Engineer: This site on a Ferrimonas nickel transport protein mixes greasy side chains with acidic ones along strands and loops. How does a nanobody cover the former while satisfying the polar groups beside them?

The target is: MITLKRFTVLASLALFSASALAHFPIMECWQSNDKVQCQAGWTDGGPAQNYPVTLYDYDDNQLAEQMTDAKSMVQFDKPDSDYYLLYDPSHETTIEVDGADVMLR

The starting nanobody is: EVQLVESGGGLVQAGGSLRLSCAASGSISNILMIGWYRQAPGKQRVVVASIFSNGARLYSNSVKGRFTISRDNAKNTVYLQMNSLKPEDTAVYYCWLMKDPETDYWGQGTQVTVSS

Structure prediction before any mutation:
Amino acid sequence: MITLKRFTVLASLALFSASALAHFPIMECWQSNDKVQCQAGWTDGGPAQNYPVTLYDYDDNQLAEQMTDAKSMVQFDKPDSDYYLLYDPSHETTIEVDGADVMLR
Amino acid sequence: EVQLVESGGGLVQAGGSLRLSCAASGSISNILMIGWYRQAPGKQRVVVASIFSNGARLYSNSVKGRFTISRDNAKNTVYLQMNSLKPEDTAVYYCWLMKDPETDYWGQGTQVTVSS
């Protein structure tokens, strides 16, 4: 009797670690009347309380700075000029929101 | 299922520029974020820049002011313009897409080498 050996194919599992992907700052902004409102957070759903969000014009002048509240929110008076917002809660990465992308809600 | 294909890597002198492209096989409009990671020799893979579906941009503070991320939704493509390149920017650059916090996709990577 001839015994056939089974070839076992070892599947190589290429494990790519993406652990750094689960905890990034995020922010969404919208316009309501003459205000700009932003909701800050993290990609893993955590709250983003008591972090500075800074409003700039296109000449890079700081127009305002507000701290996110207990609901992870901040509000600004909408400037008459073009503007952008910066949010850097981790000191490692910065979120940039251009006023041209802030939509009416 | 999304496939990501990078291009534009190469060898460049310090102070030079490169533009990376990443073509996605599907729409990038209904995702959390898409962008770039890099892995230098002997180091962990770290975020470089990404763009959210709502247009917000994220930059590592080590590249902010030198690199610019952009996208073309009609072509399902994201770009990384890299200016003022330094030897420490030498790495394999990976396109990366996060559909939601538990689901992501990776490209195969493109080598960027910055010589002094």

Analyst: Every structure here is computed, and every outcome reflects a model's assessment of the interface, not a measurement. Numbering runs sequentially along each chain, without an antibody scheme.

Initially, binder M33, Y37, V47, L58 and W96 gather around target F24. Binder R57 and Y59 pair backbones with the target strand at E96 and T94, while framework N61 hydrogen-bonds to target D88, H91, E92 and T94.

Engineer: What do S53Y and Y59F in CDR2 do?

Analyst: The variant is predicted to bind better and becomes the reference. Y53 grazes target I26 and E28, where serine had no steady contact, and F59 keeps the backbone bond to target T94. Binder N54 gains a hydrogen bond to target M27's backbone. Neither mutation is isolated.

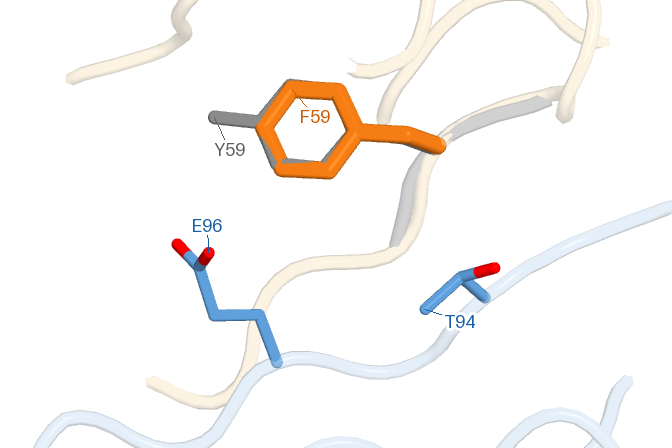
Y59F near target T94 and E96, with the old side chain gray, the new one orange and the target blue. Throughout, dashed lines are the polar contacts of just the one model drawn; some don't hold up in repeat predictions, and the text doesn't count them.

Engineer: And L32V in CDR1 with P101I in CDR3?

Analyst: Predicted binding is about the same, so the reference stays. Position 32 has no steady contact either way here. I101 rests against target A22 and D44, whereas proline brushed L21, without evident benefit.

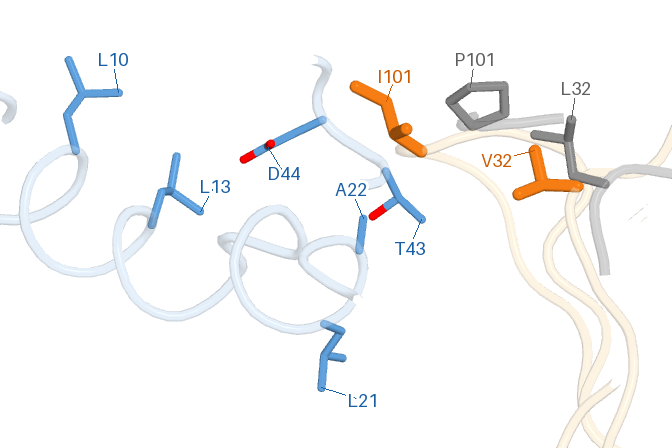
P101I and L32V with target L21, A22, T43 and D44.

Engineer: What about Y53W and R57Y in CDR2?

Analyst: That variant underperforms severely in silico. The model cannot place it reliably, so the fate of Y53's light touch on target I26 and E28, and R57's backbone bond to target E96, is unknown.

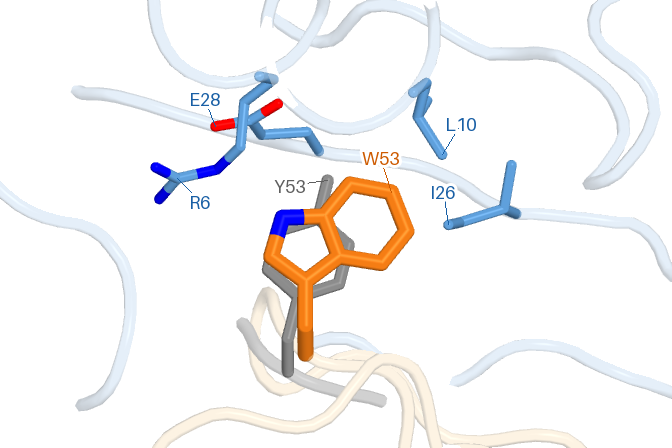
Y53W overlaid on the earlier pose, near target I26 and E28.

Engineer: Y53F with L58F, also in CDR2?

Analyst: It is a far poorer predicted binder, with no dependable pose. In the reference, L58 nestles among target F24, P25, T93 and I95. A rigid ring may not fit there, though position 53 also loses its hydroxyl.

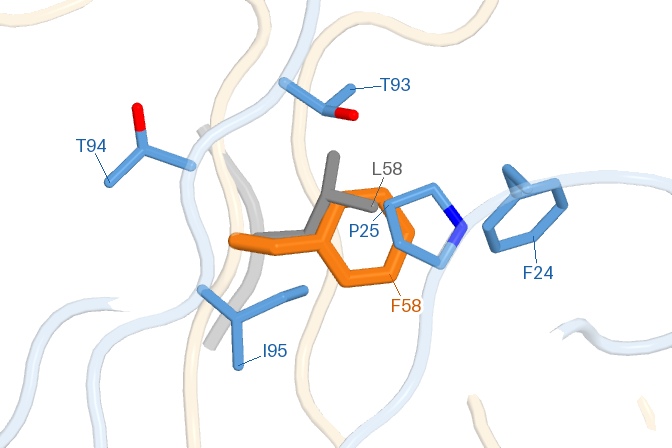
L58F among target F24, P25, T93 and I95.

Engineer: Take N54V, R57G and F59S in CDR2, plus E102S in CDR3.

Analyst: This is predicted to bind much worse, and its placement is uncertain. The replaced CDR2 residues hydrogen-bonded to target M27, E96 and T94; binder E102 had no steady partner. Glycine and serine might loosen the paired strand.

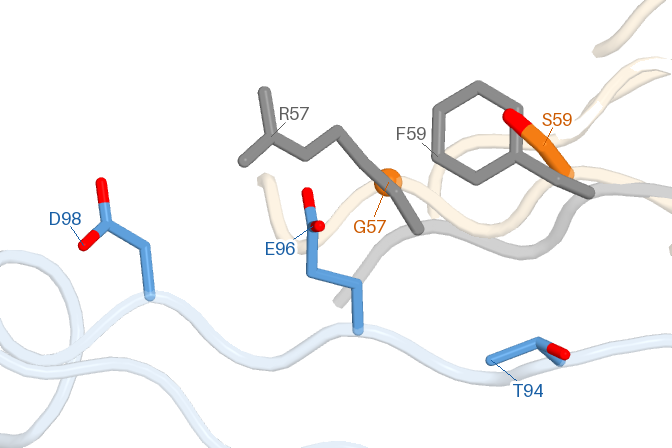
F59S and R57G overlaid on the earlier pose, near target T94 and E96.

Engineer: How about R57N in CDR2 and D100K in CDR3?

Analyst: The pair underperforms badly in silico, yielding no trustworthy complex. Binder D100 had no steady contact, while R57 paired with target E96. Losing a positive charge beside that acidic stretch is one possible cause.

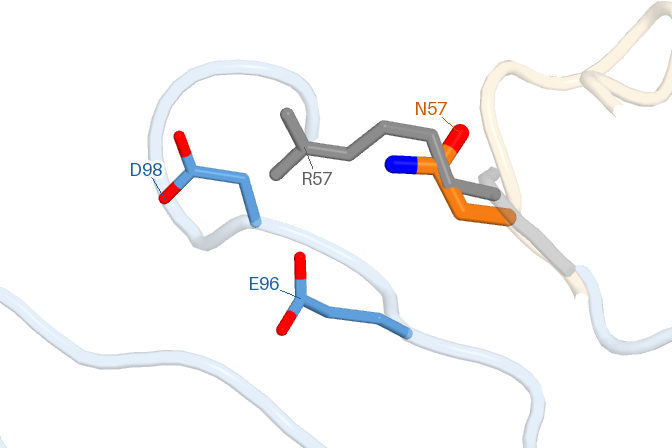
R57N overlaid on the earlier pose, near target E96 and D98.

Engineer: And the reversal F59Y, with P101K?

Analyst: Predicted binding holds level, and the reference stands. Either ring at 59 keeps the backbone bond to target T94, suggesting the hydroxyl matters little. K101 skims target T43 and G45 as well as L21.

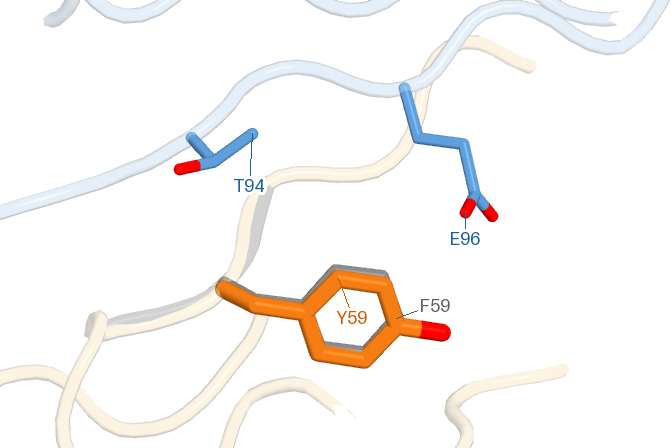
F59Y beside target T94 and E96.

Engineer: What of F52L and N54Y in CDR2, with M98V and E102S in CDR3?

Analyst: They make a much poorer predicted binder. L52 keeps target I26 but loses I95, and Y54 trades the bond to target M27 for packing on E28. V98 settles against target L21 instead of brushing A22; position 102 stays unengaged. The CDR2 losses plausibly outweigh the new packing.

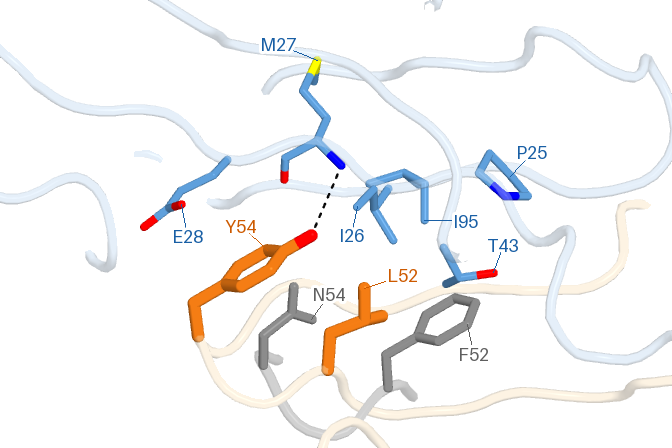
F52L and N54Y with target I26, M27, E28 and I95.

Engineer: L58I with P101G?

Analyst: The variant is predicted to bind far worse. I58 retains target F24, T93 and I95 but misses P25, and G101 drops proline's faint contact with target L21. Isoleucine branches closer to the backbone, so shape may matter beyond greasiness.

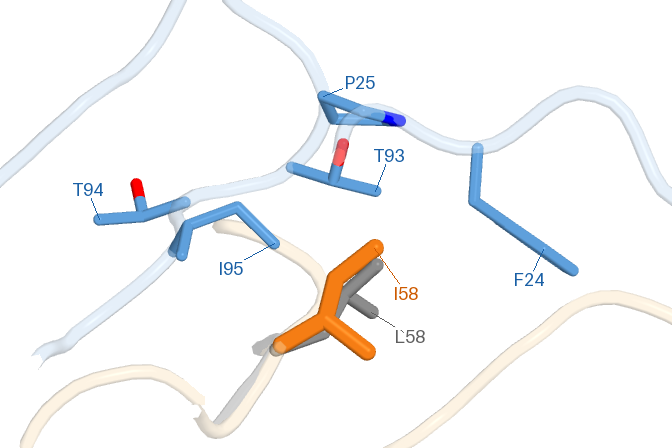
L58I among target F24, P25, T93 and I95.

Engineer: P101D and E102G, both in CDR3?

Analyst: This one outperforms the reference in silico and replaces it. Neither new residue steadily touches the target, and proline's brush with target L21 disappears. The contacts do not explain the gain.

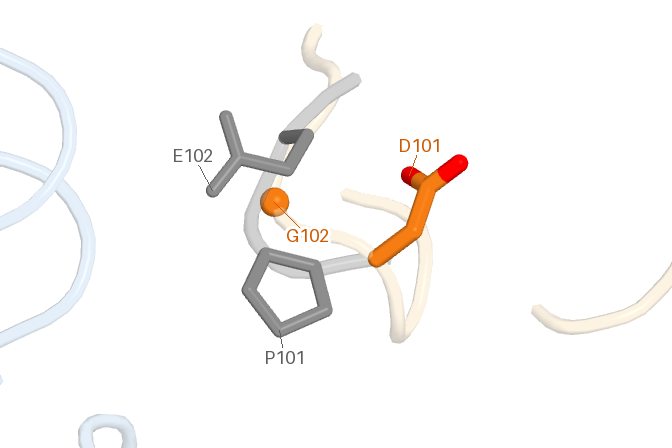
P101D and E102G, with no target residue close enough to draw.

Engineer: What happens with I34T in CDR1 and M98Y in CDR3?

Analyst: It is a poorer predicted binder. Y98 leans on target A22, where methionine only grazed L21 and A22, but binder N54 loses its bond to target M27. Position 34 has no steady contact either way, so any effect there is presumably indirect.

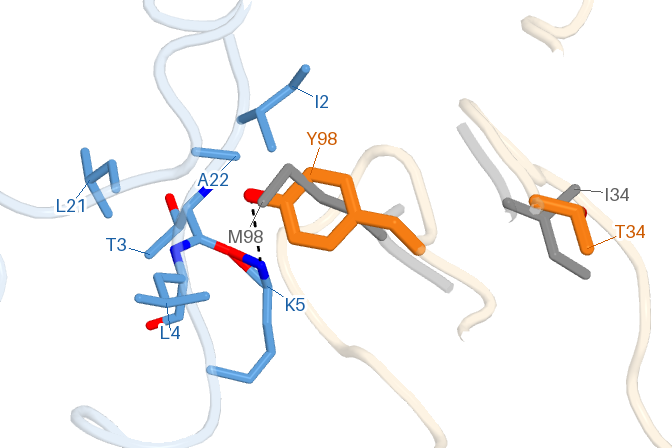
M98Y and I34T with target L21 and A22.

Engineer: And M98Y with D100G?

Analyst: In silico it roughly ties, leaving the reference unchanged. Y98 packs against target A22 and hydrogen-bonds to its backbone, while position 100 stays unengaged. Tyrosine thus looks tolerable, which casts suspicion on I34T in the previous variant.

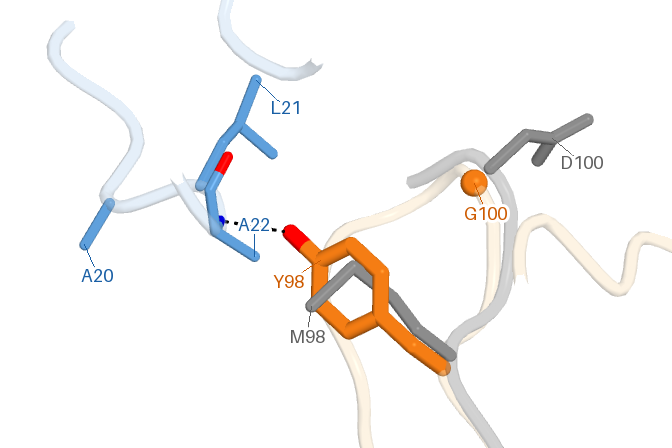
M98Y and D100G near target A20, L21 and A22.

Engineer: Y53I together with L58H?

Analyst: Predicted binding is much worse. I53 loses the hydrogen bond that Y53 makes to target E28 in the current reference. H58 keeps leucine's neighbours and adds a bond to target T93. Binder Y37 gains target L21, but N61 loses its bond to target T94's backbone. Histidine may be too polar for this spot, though either mutation could be responsible.

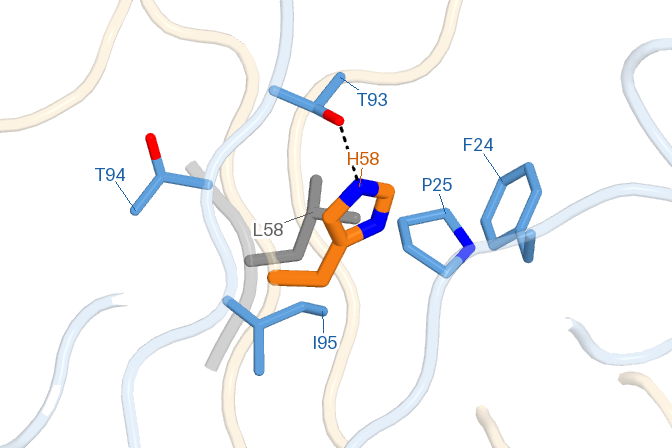
L58H among target F24, P25, T93 and I95.

Engineer: Consider I31Y in CDR1 and G55S in CDR2, with M98Y and D100G.

Analyst: The combination is a better predicted binder and becomes the reference. S55 packs against target D101, which glycine hardly reached, while position 31 remains without steady contact. Y98 again bonds to target A22, binder W96 now packs there too, and G100 brushes target L21 and T43. Since the CDR3 pair alone was neutral, I31Y, G55S or both probably make the difference.

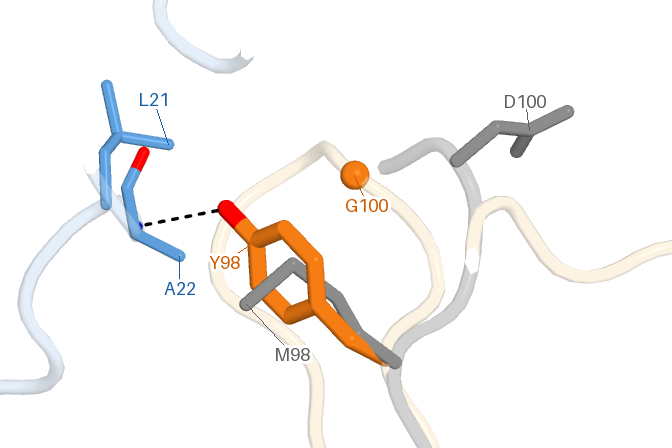
M98Y and D100G near target L21 and A22.

Engineer: What about F52Y with L58I?

Analyst: It underperforms heavily in silico. Y52 gains a hydrogen bond to target P25's backbone and keeps I26, but gives up T43 and I95. I58 also loses target I95, and binder W96 loses target A22. The new bond seems poor compensation for that packing.

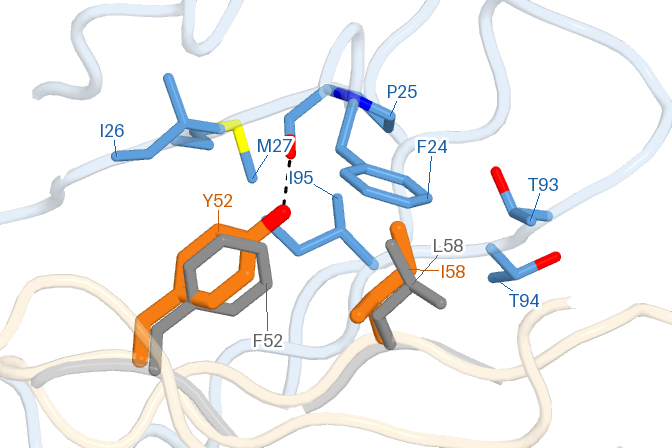
L58I and F52Y with target P25, I26 and I95.

Engineer: L32Q in CDR1, with S55N, A56L and R57M in CDR2?

Analyst: That is predicted to bind far worse, with no reliable pose. In the reference, L32 packs on target T43, A56 lies lightly against the target strands, and S55 and R57 meet target D101, the arginine through a salt bridge. Methionine cannot supply that charge, and leucine at 56 might crowd the strands.

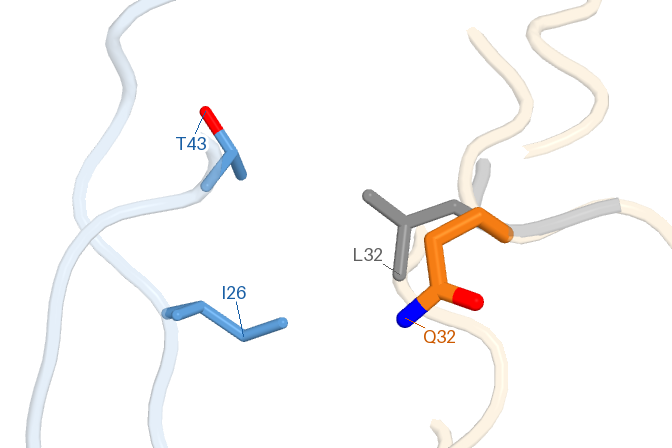
L32Q overlaid on the earlier pose, near target I26 and T43.

Engineer: And S55E with F59N?

Analyst: The result is a much poorer predicted binder that the model cannot position with confidence. Glutamate could repel target D101, which S55 touched. Asparagine, less suited to strands than phenylalanine, might weaken the pairing with target T94.

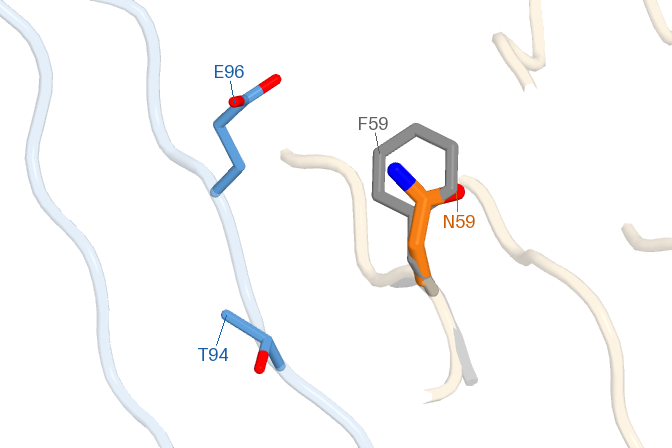
F59N overlaid on the earlier pose, near target T94 and E96.

Engineer: Which design comes out best overall?

Analyst: The one carrying I31Y, S53Y, G55S, Y59F, M98Y, D100G, P101D and E102G. It is predicted to bind far better than the start, with a confidently modelled interface.

Its sequence is: EVQLVESGGGLVQAGGSLRLSCAASGSISNYLMIGWYRQAPGKQRVVVASIFYNSARLFSNSVKGRFTISRDNAKNTVYLQMNSLKPEDTAVYYCWLYKGDGTDYWGQGTQVTVSS

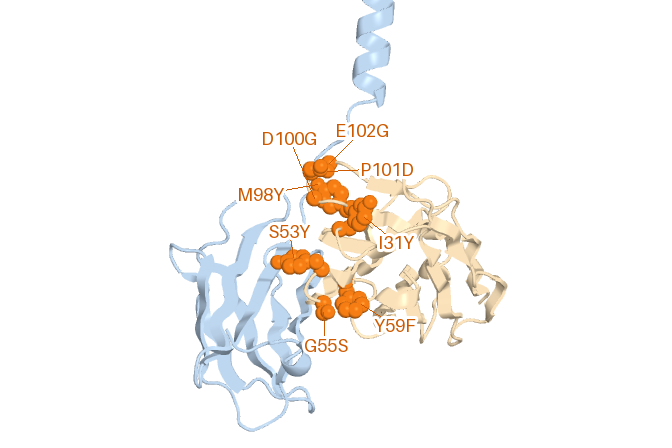
The final complex, with the target pale blue, the binder pale orange and mutated side chains as orange spheres.

Engineer: So what does this target want from a binder?

Analyst: The predictions favor a hydrophobic core: binder M33, V47, L58 and W96 around target F24, with F52 bridging target I26 and I95. Beside it they favor backbone pairing through R57 and an aromatic residue at 59, with N61 bonding to the neighbouring loop and strand. At the rim, they favor Y53 for target E28, N54 for target M27's backbone, and a small residue at 55 plus arginine at 57 for target D101. CDR3 positions 98 and 100 to 102 appear more forgiving.

They disfavor replacing F52, L58 or R57, even with similar side chains, as well as losing tyrosine at 53 or the ring at 59, and placing an acid beside target D101. Those mutations always come with others, so each warning is an inference.